# Side-chain substitutions in a nanobody modelled against Immunity protein 50

The target is Immunity protein 50 from Paenibacillaceae, possibly a single domain of it. Its site is a surface of β-strands, bearing both acidic and hydrophobic side chains, beside a short helical segment.

Target sequence: MNITIEDNQLVYIYLKNQEKYIYFTGTKSSVKCYFQLDDDNNWVGIRIAKEYSYGGAPLLPEVGQIDYINFEGTVQEDEHNILITFDTYSKVCRELEQDCNLDLIPEGIYGIEIILWLANVDWKKEKIQKYIIVDI

The binder is a nanobody of 120 residues, numbered sequentially rather than by an antibody convention.

Starting sequence: QVQLVETGGGLVQAGGSLRLSCAASGNIDGINVMGWFRQAPGKQRELVAAISYGGTTNYADSVKGRFTISRDNTKGSVYLQMNSLKPEDTAVYYCAAALSLGGGLYDEYWGRGTQVTVSS

Structure prediction before any mutation:
């Protein structure tokens, strides 16, 4: 898993290998998600709420495999949520509602985009440092 | 292109209220997030409030409980209701919009700003 953070304005989480894909099959905008924080306000996970059409068909694909060997967390998926934890040691103490955008490929979710204007919380990057490839 | 025009600024006494409006025009269909920023003389520009297309809001701590952001997605307009104004709220207020392009890319659009002056 790789994370880019730009000017405290944009976060992008890569779930699939960046060099493998040159285009998306779709993008889902305004997807409800939740920053999961520990008791020190470290960002330790993300929960994505699943959406269904009127006919009951899922609007989001399955998340698919995380391509990155450095990923030390977990992915859990059920009928209601996609839950991505960034490590196995942290406890979730609270959640903050956010909107995210999802970039989609046939294999699942390629990436998660968060515009930090909606995430103006005093969150800490200590638990995600190993995933950060850009912080400017 | 997206163009943003702020209205509703002015001079008000402390404890008073103002309502800022931002009209968006152009290709507005892709706007994901709109917000209000402010800059006082000699200070850095700061986020005041933001609202998503889906209605999720965020506020600076200094304005929580006093300011309310709202959005009309049909018009691409955003509003800031400012109550219980204080002299420290004196600034130029900017409307801003963010458009996601996918793949970790986005565009920002900014209005020219509107002056808010709160007298003691």
């Amino acid at each position: 898993m790789n994370i880019t953070i730009e000017d405290n304005q944009l976060v992008y989480i890569y779930l699939k290998n960046q060099e493998k894909y040159i285009y998306f099959t779709g993008t889902k905008s305004s997807v409800k998600c939740y920053f999961q924080l520990d008791d020190d306000n470290n960002w330790v996970g993300i929960r994505i709420a699943k959406e269904y059409s009127y006919g009951g068909a899922p609007l989001l694909p399955e998340v698919g495999q995380i391509d990155y060997i450095n990923f030390e967390g977990t992915v859990q998926e059920d009928e209601h949520n996609i839950l991505i934890t960034f490590d196995t040691y942290s406890k979730v103490c609270r959640e903050l509602e956010q909107d995210c955008n999802l970039d989609l490929i046939p294999e699942g979710i390629y990436g998660i985009e968060i515009i930090l204007w909606l995430a103006n919380v005093d969150w800490k990057k200590e638990k995600i440092q190993k995933y950060i490839i850009v912080d400017i | 292109q997206v163009q943003l025009v702020e209205t509703g600024g002015g001079l008000v006494q402390a404890g008073g209220s103002l309502r800022l409006s931002c009209a968006a025009s152009g290709n507005i269909d892709g706007i994901n997030v709109m917000g209000w920023f402010r800059q006082a003389p000699g200070k850095q520009r700061e986020l005041v409030a933001a609202i998503s297309y889906g209605g999720t809001t965020n506020y600076a701590d200094s304005v929580k409980g006093r300011f309310t952001i709202s959005r009309d997605n049909t018009k691409g307009s955003v509003y800031l209701q400012m109550n219980s104004l204080k002299p420290e709220d004196t600034a130029v207020y900017y409307c801003a919009a963010a458009l996601s392009l996918g793949g970790g890319l986005y565009d920002e659009y900014w209005g020219r700003g509107t002056q808010v002056t709160v007298s003691s």

Every structure and binding outcome here is a computed prediction, not a measurement. In the starting model, the binder's Val33, Phe37, Leu47, Ala50, Ala96, Ala98 and Glu108 surround the target's Trp117, while CDR2 and CDR3 supply hydrogen bonds. Each design is made from, and compared with, the best so far, called the incumbent.

(1) With valine 33 to glutamate and tyrosine 59 to asparagine, predicted binding falls sharply. Val33 of CDR1 rests against the target's Ile115, Trp117 and Leu118, whereas Tyr59 only grazes its Asn120. The variant cannot be placed reliably on the target. Burying a carboxylate among hydrophobic side chains is a plausible cause, although the substitutions are not tested separately.

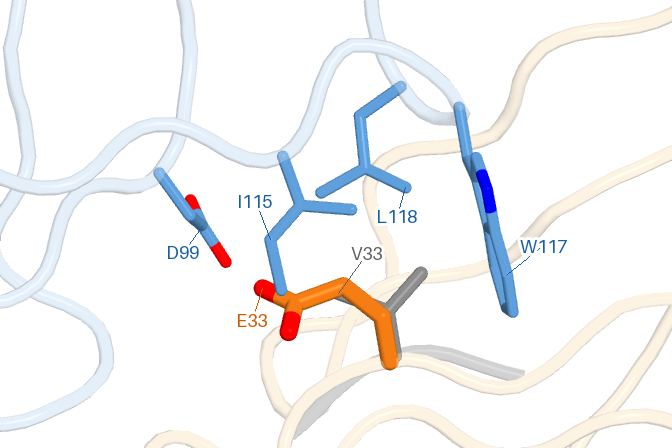
Valine 33 to glutamate near the target's Asp99, Ile115, Trp117 and Leu118, with the old side chain gray, the new one orange and target residues blue. Throughout, dashed lines are the polar contacts of just the one model drawn; the text counts only contacts that most of the models share.

(2) With alanine 98 to serine, glycine 104 to tyrosine, leucine 105 to phenylalanine and tyrosine 106 to histidine in place, modelled binding is far weaker than the incumbent's. Again no dependable pose emerges. In the incumbent, Ala98 lies on the target's Ile115 and Trp117, and Tyr106 bonds to its Gln9 and leans on Leu10. Disturbing these contacts, or crowding CDR3 with a ring in place of glycine, could be responsible.

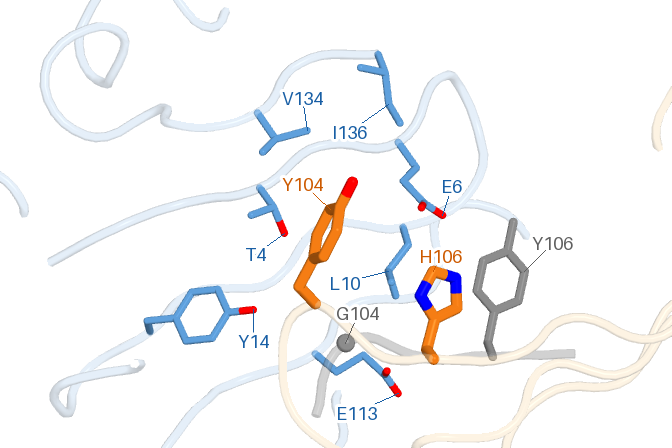
Tyrosine 106 to histidine and glycine 104 to tyrosine, with the target's Glu6, Leu10, Tyr14 and Glu113.

(3) The variant carrying tyrosine 53 to arginine, alanine 98 to arginine, leucine 99 to glutamate and aspartate 107 to lysine is predicted to be a much stronger binder. Arg98 keeps the packing on the target's Ile115 and Trp117 and reaches Gln9, hydrogen-bonding to its side chain and backbone. An aliphatic stem with a polar tip seems suited to this mixed surface. The other three positions make little or no contact, though their added net positive charge may help near an acidic target. The binder's Gly54 and Tyr106 also gain bonds to the target's Ser30 and Glu6, respectively. All four substitutions are carried forward.

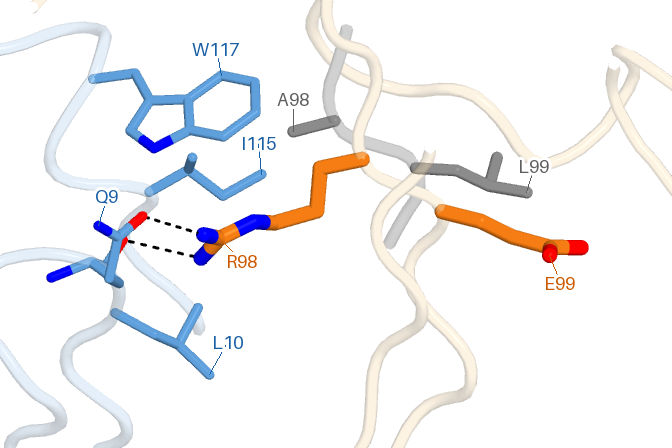
Alanine 98 to arginine and leucine 99 to glutamate, with the target's Gln9, Leu10, Ile115 and Trp117.

(4) Glycine 54 to glutamate with alanine 97 to serine gives a design expected to engage the target about as strongly as the incumbent. Glu54 trades a backbone bond to the target's Ser30 for bonds to both Ser29 and Ser30, while position 97 remains marginal. The binder's Ser52 and Arg98 each lose a bond, perhaps cancelling the gain. The incumbent stays.

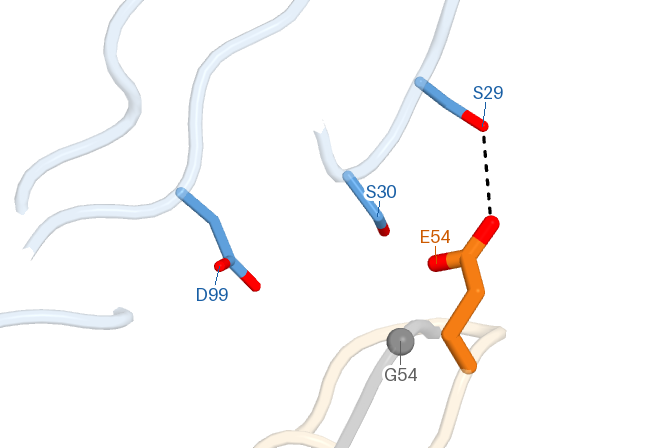
Glycine 54 to glutamate, with the target's Ser29, Ser30 and Asp99.

(5) Alanine 50 to glutamate with asparagine 58 to phenylalanine yields a binder that, in the model, grips less firmly. Glu50 bonds to the target's backbone at Trp117 and Leu118, but Phe58 cannot keep the asparagine's bond to that backbone. The binder's Val33 and Ser52 also lose their packing on the target's Leu118. The new bonds may not repay the cost of burying a charge.

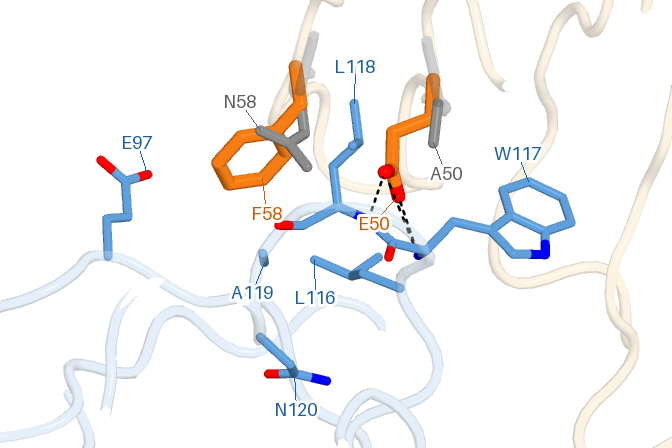
Asparagine 58 to phenylalanine and alanine 50 to glutamate, with the target's Leu116, Trp117, Leu118 and Asn120.

(6) Under tyrosine 59 to arginine and alanine 96 to threonine, predicted binding goes down. The binder's Arg59 backbone and Asn58 gain bonds to the target's Asn120, but Thr96 merely brushes Trp117, on which alanine packs. A branched side chain may fit poorly beside the indole ring.

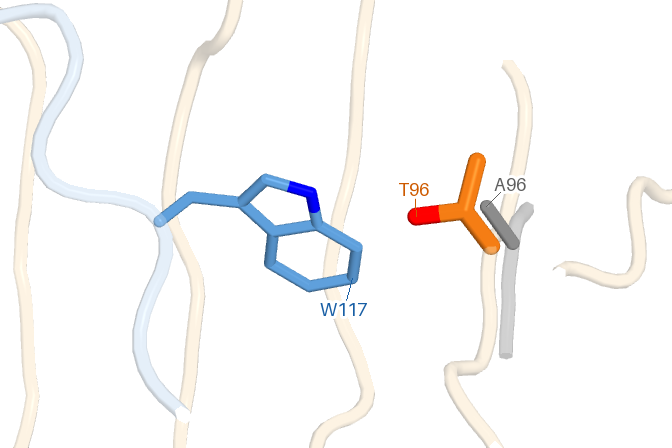
Alanine 96 to threonine beside the target's Trp117.

(7) If arginine 53 is changed to lysine and arginine 98 to isoleucine, computed binding goes up. Ile98 surrenders the bonds to the target's Gln9 but preserves the packing on Ile115 and Trp117, and Lys53 stays peripheral. The binder's Glu108 now bonds to that glutamine, and its Asn32 to the target's Glu113. Hydrophobic contact at position 98 thus appears adequate, at least when another residue satisfies the glutamine. This design becomes the incumbent.

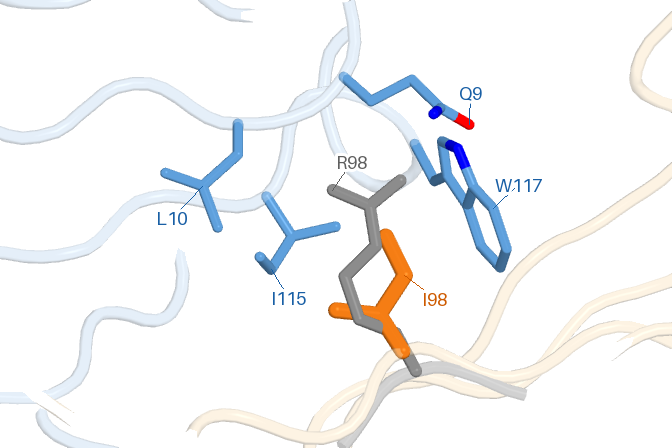
Arginine 98 to isoleucine, with the target's Gln9, Leu10, Ile115 and Trp117.

(8) With alanine 97 to glutamate and isoleucine 98 to asparagine in place, predicted binding is far weaker. Both positions retain the same partners, so the contacts do not explain the loss. A short polar amide may be a poor cover for the target's Ile115 and Trp117, or Glu97 may unsettle the base of CDR3.

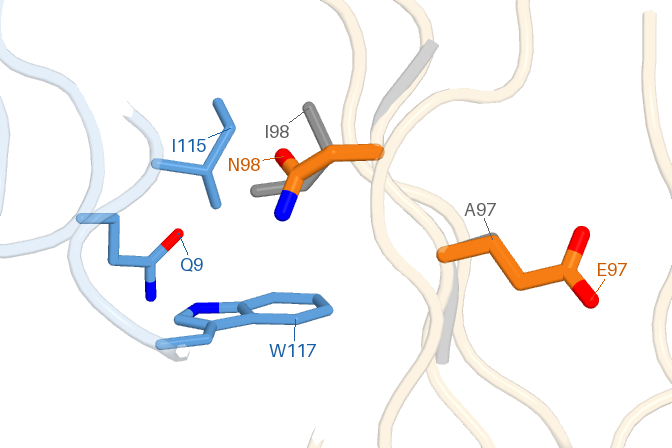
Isoleucine 98 to asparagine and alanine 97 to glutamate, with the target's Gln9, Ile115 and Trp117.

(9) The variant with lysine 53 to aspartate and glutamate 108 to tryptophan is modelled as a much weaker binder. Trp108 removes a negative charge near the target's Asp7 and rests on Leu10, but forfeits the bond to Gln9. Asp53 has no persistent contact, and the binder's Val33 and Ser52 slip off the target's Leu118. Either the bulky ring or the charge reversal could be at fault.

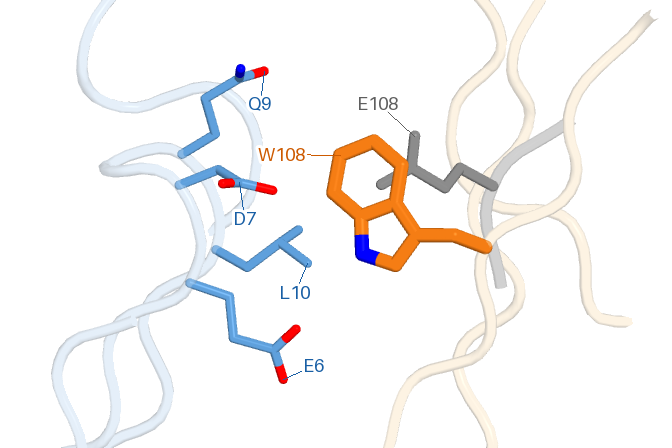
Glutamate 108 to tryptophan, with the target's Glu6, Asp7, Gln9 and Leu10.

(10) A design combining valine 33 to leucine, glycine 35 to aspartate, isoleucine 98 to leucine and glycine 102 to serine is predicted to engage the target far less strongly. The pose shifts: Leu33 moves to the target's Gln9 and Leu116, and Leu98 to Leu10. The binder's Phe37 and Ala50 also stop packing on the target's Trp117. The pocket around that ring probably has little room for added bulk or charge.

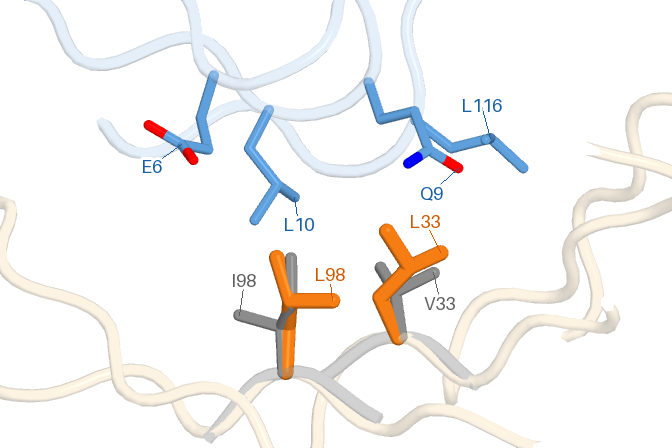
Valine 33 to leucine and isoleucine 98 to leucine, with the old binder overlaid on the new pose beside the target's Gln9, Leu10 and Leu116.

(11) Isoleucine 51 to asparagine, lysine 53 to tyrosine, isoleucine 98 to valine and glycine 104 to lysine together yield a much looser predicted grip. The shorter Val98 still meets the target's Trp117 but no longer Ile115. Gly104 skims several target strand residues, whereas Lys104 grazes only Leu10. Reduced coverage may contribute, as may a polar residue at position 51, which normally faces the nanobody core.

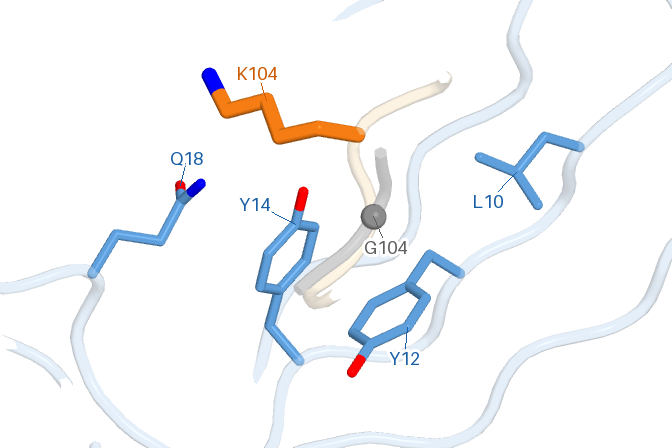
Glycine 104 to lysine, with the target's Leu10, Tyr12, Tyr14 and Gln18.

(12) With serine 100 to arginine and glutamate 108 to asparagine, modelled binding stays about level. Arg100 forms salt bridges with the target's Asp103 and Glu113, and Asn108 keeps the bond to Gln9 without a charge near Asp7. Against this, the binder's Asn32 and Ser52 lose their bonds to the target's Glu113 and Asp99, respectively. The changes seem to offset one another, and neither is retained.

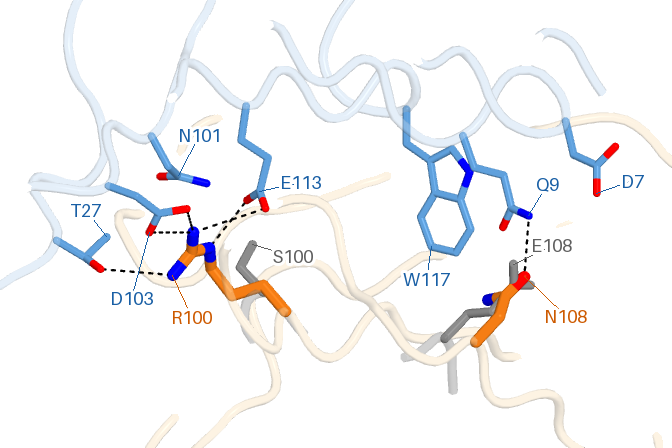
Serine 100 to arginine and glutamate 108 to asparagine, with the target's Asp7, Gln9, Asp103 and Glu113.

(13) If glycine 54 is changed to glutamine and glycine 102 to glutamate, predicted binding declines. Gln54 touches the target's Ser30 without a hydrogen bond, which both glycine and glutamate provide. Glu102 packs on the target's Phe24 but may bring its charge too near Asp103.

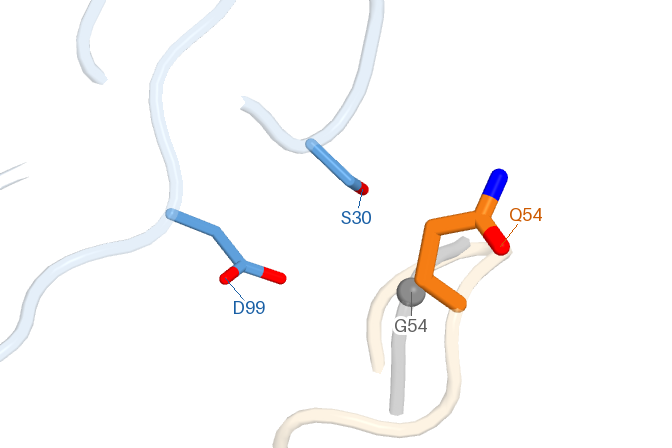
Glycine 54 to glutamine, with the target's Ser30 and Asp99.

(14) With asparagine 32 to glycine and serine 100 to glycine in place, computed binding is far weaker. Both original side chains bond to the target's Glu113, and neither glycine does. The binder's Gly54 also loses its bond to the target's Ser30. An unpartnered carboxylate and more flexible loops are both plausible costs.

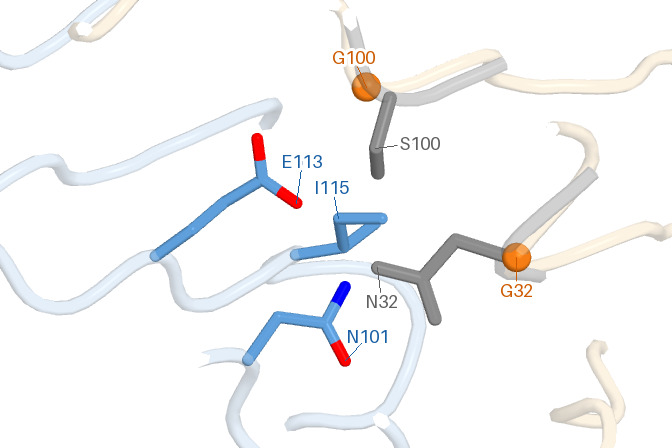
Serine 100 to glycine and asparagine 32 to glycine, with the target's Asn101, Glu113 and Ile115.

(15) The variant with isoleucine 98 to arginine and glutamate 108 to aspartate is predicted to be a stronger binder. Arg98 recovers its bonds to the target's Gln9 while covering Ile115 and Trp117. The shorter Asp108 leaves Gln9, is no longer close to Asp7, and packs on Trp117. The binder's Asn32 switches to the target's Ser29 and Asn101, and its Gly103 gains a backbone bond to the target's Tyr12. Since isoleucine prevails in design 7, the merit of arginine may depend on its neighbours. Both substitutions are carried forward.

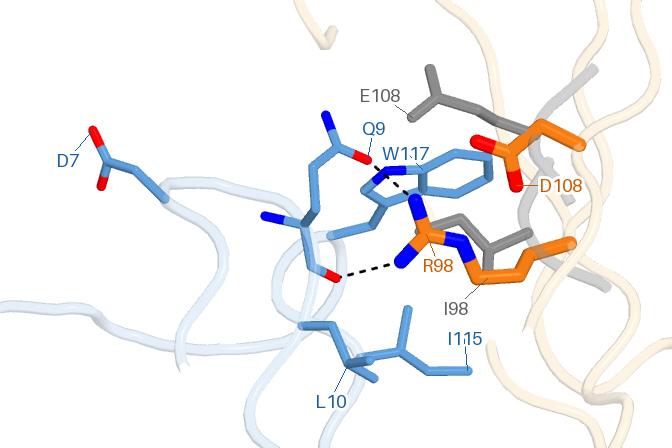
Isoleucine 98 to arginine and glutamate 108 to aspartate, with the target's Asp7, Gln9, Ile115 and Trp117.

(16) A design with isoleucine 51 to phenylalanine, threonine 56 to serine, alanine 96 to isoleucine and glycine 103 to leucine is expected to engage the target far less strongly. Ser56 still bonds to the target's Asp99, and Ile96 still meets Trp117. Leu103 gains packing on the target's Phe24 and Tyr110 but loses the backbone bonds to Tyr12 and Tyr14. The binder's Asn32 and Val33 also lose contacts, suggesting that the added bulk disturbs the fit.

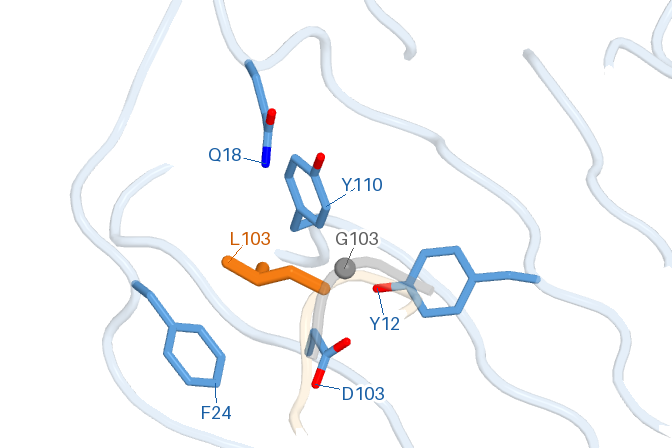
Glycine 103 to leucine, with the target's Tyr12, Phe24, Asp103 and Tyr110.

(17) Asparagine 32 to threonine with asparagine 58 to lysine yields a binder predicted to grip about as firmly as the incumbent. Thr32 gives up the bond to the target's Ser29. Lys58 stays on the target's Leu118 and bonds to the backbone of Ala119 instead of Trp117. Both positions seem to tolerate some polar alternatives, but the incumbent stands.

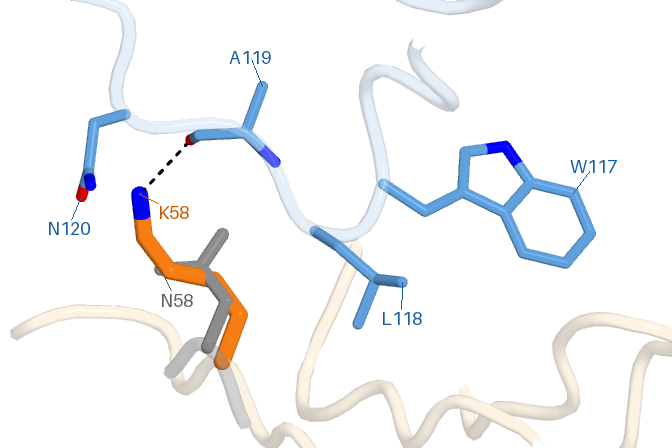
Asparagine 58 to lysine, with the target's Trp117, Leu118, Ala119 and Asn120.

(18) Under lysine 53 to tyrosine and arginine 98 to asparagine, predicted binding drops steeply. Asn98 still touches the target's Ile115 and Trp117 but no longer bonds to Gln9, and the binder's Asp108 takes over that glutamine without rescuing the design. Tyr53 remains peripheral but removes a positive charge. The result echoes design 8, although Asn98 is never tested alone.

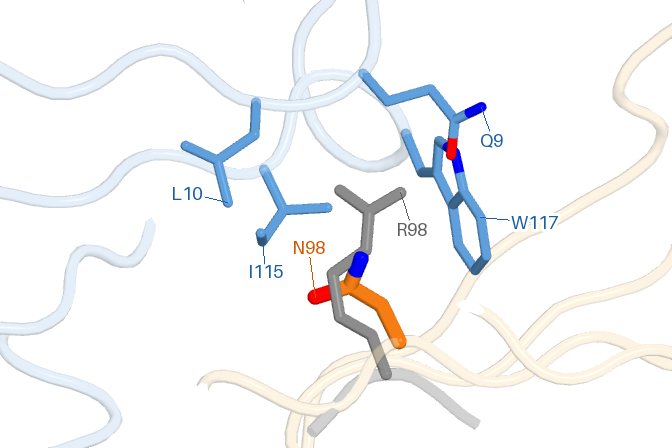
Arginine 98 to asparagine, with the target's Gln9, Leu10, Ile115 and Trp117.

Design 15 is the best overall, with a confidently modelled interface and far stronger predicted binding than the start. It carries tyrosine 53 to lysine, alanine 98 to arginine, leucine 99 to glutamate, aspartate 107 to lysine and glutamate 108 to aspartate.

Final sequence: QVQLVETGGGLVQAGGSLRLSCAASGNIDGINVMGWFRQAPGKQRELVAAISKGGTTNYADSVKGRFTISRDNTKGSVYLQMNSLKPEDTAVYYCAARESLGGGLYKDYWGRGTQVTVSS

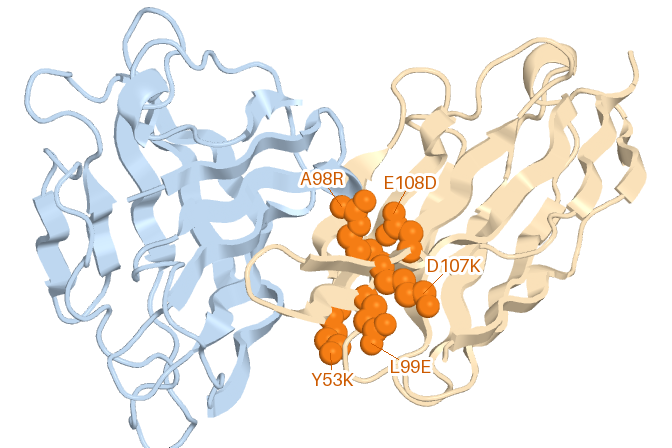
The final complex, with the target pale blue, the binder pale orange and side chains that differ from the start as orange spheres.

The predictions favor a close, uncharged pocket for the target's Trp117, formed by the binder's Val33, Phe37, Leu47, Ala50 and Ala96. Binder position 98 should cover the target's Ile115 and Trp117, either with isoleucine or with an arginine that also reaches Gln9, best accompanied by Asp108. Around this centre, they favor hydrogen bonds from the binder's Ser52 and Thr56 to the target's Asp99, from position 58 to the helical backbone, from Ser100 to Glu113 and from Tyr106 to Glu6. They also favor a basic residue at binder position 53 and glycines at 102 to 104. The changes to avoid are charge or bulk in the pocket, a short polar residue at 98, and the joint loss of the polar side chains at 32 and 100. Because every design combines substitutions, these preferences remain inferences.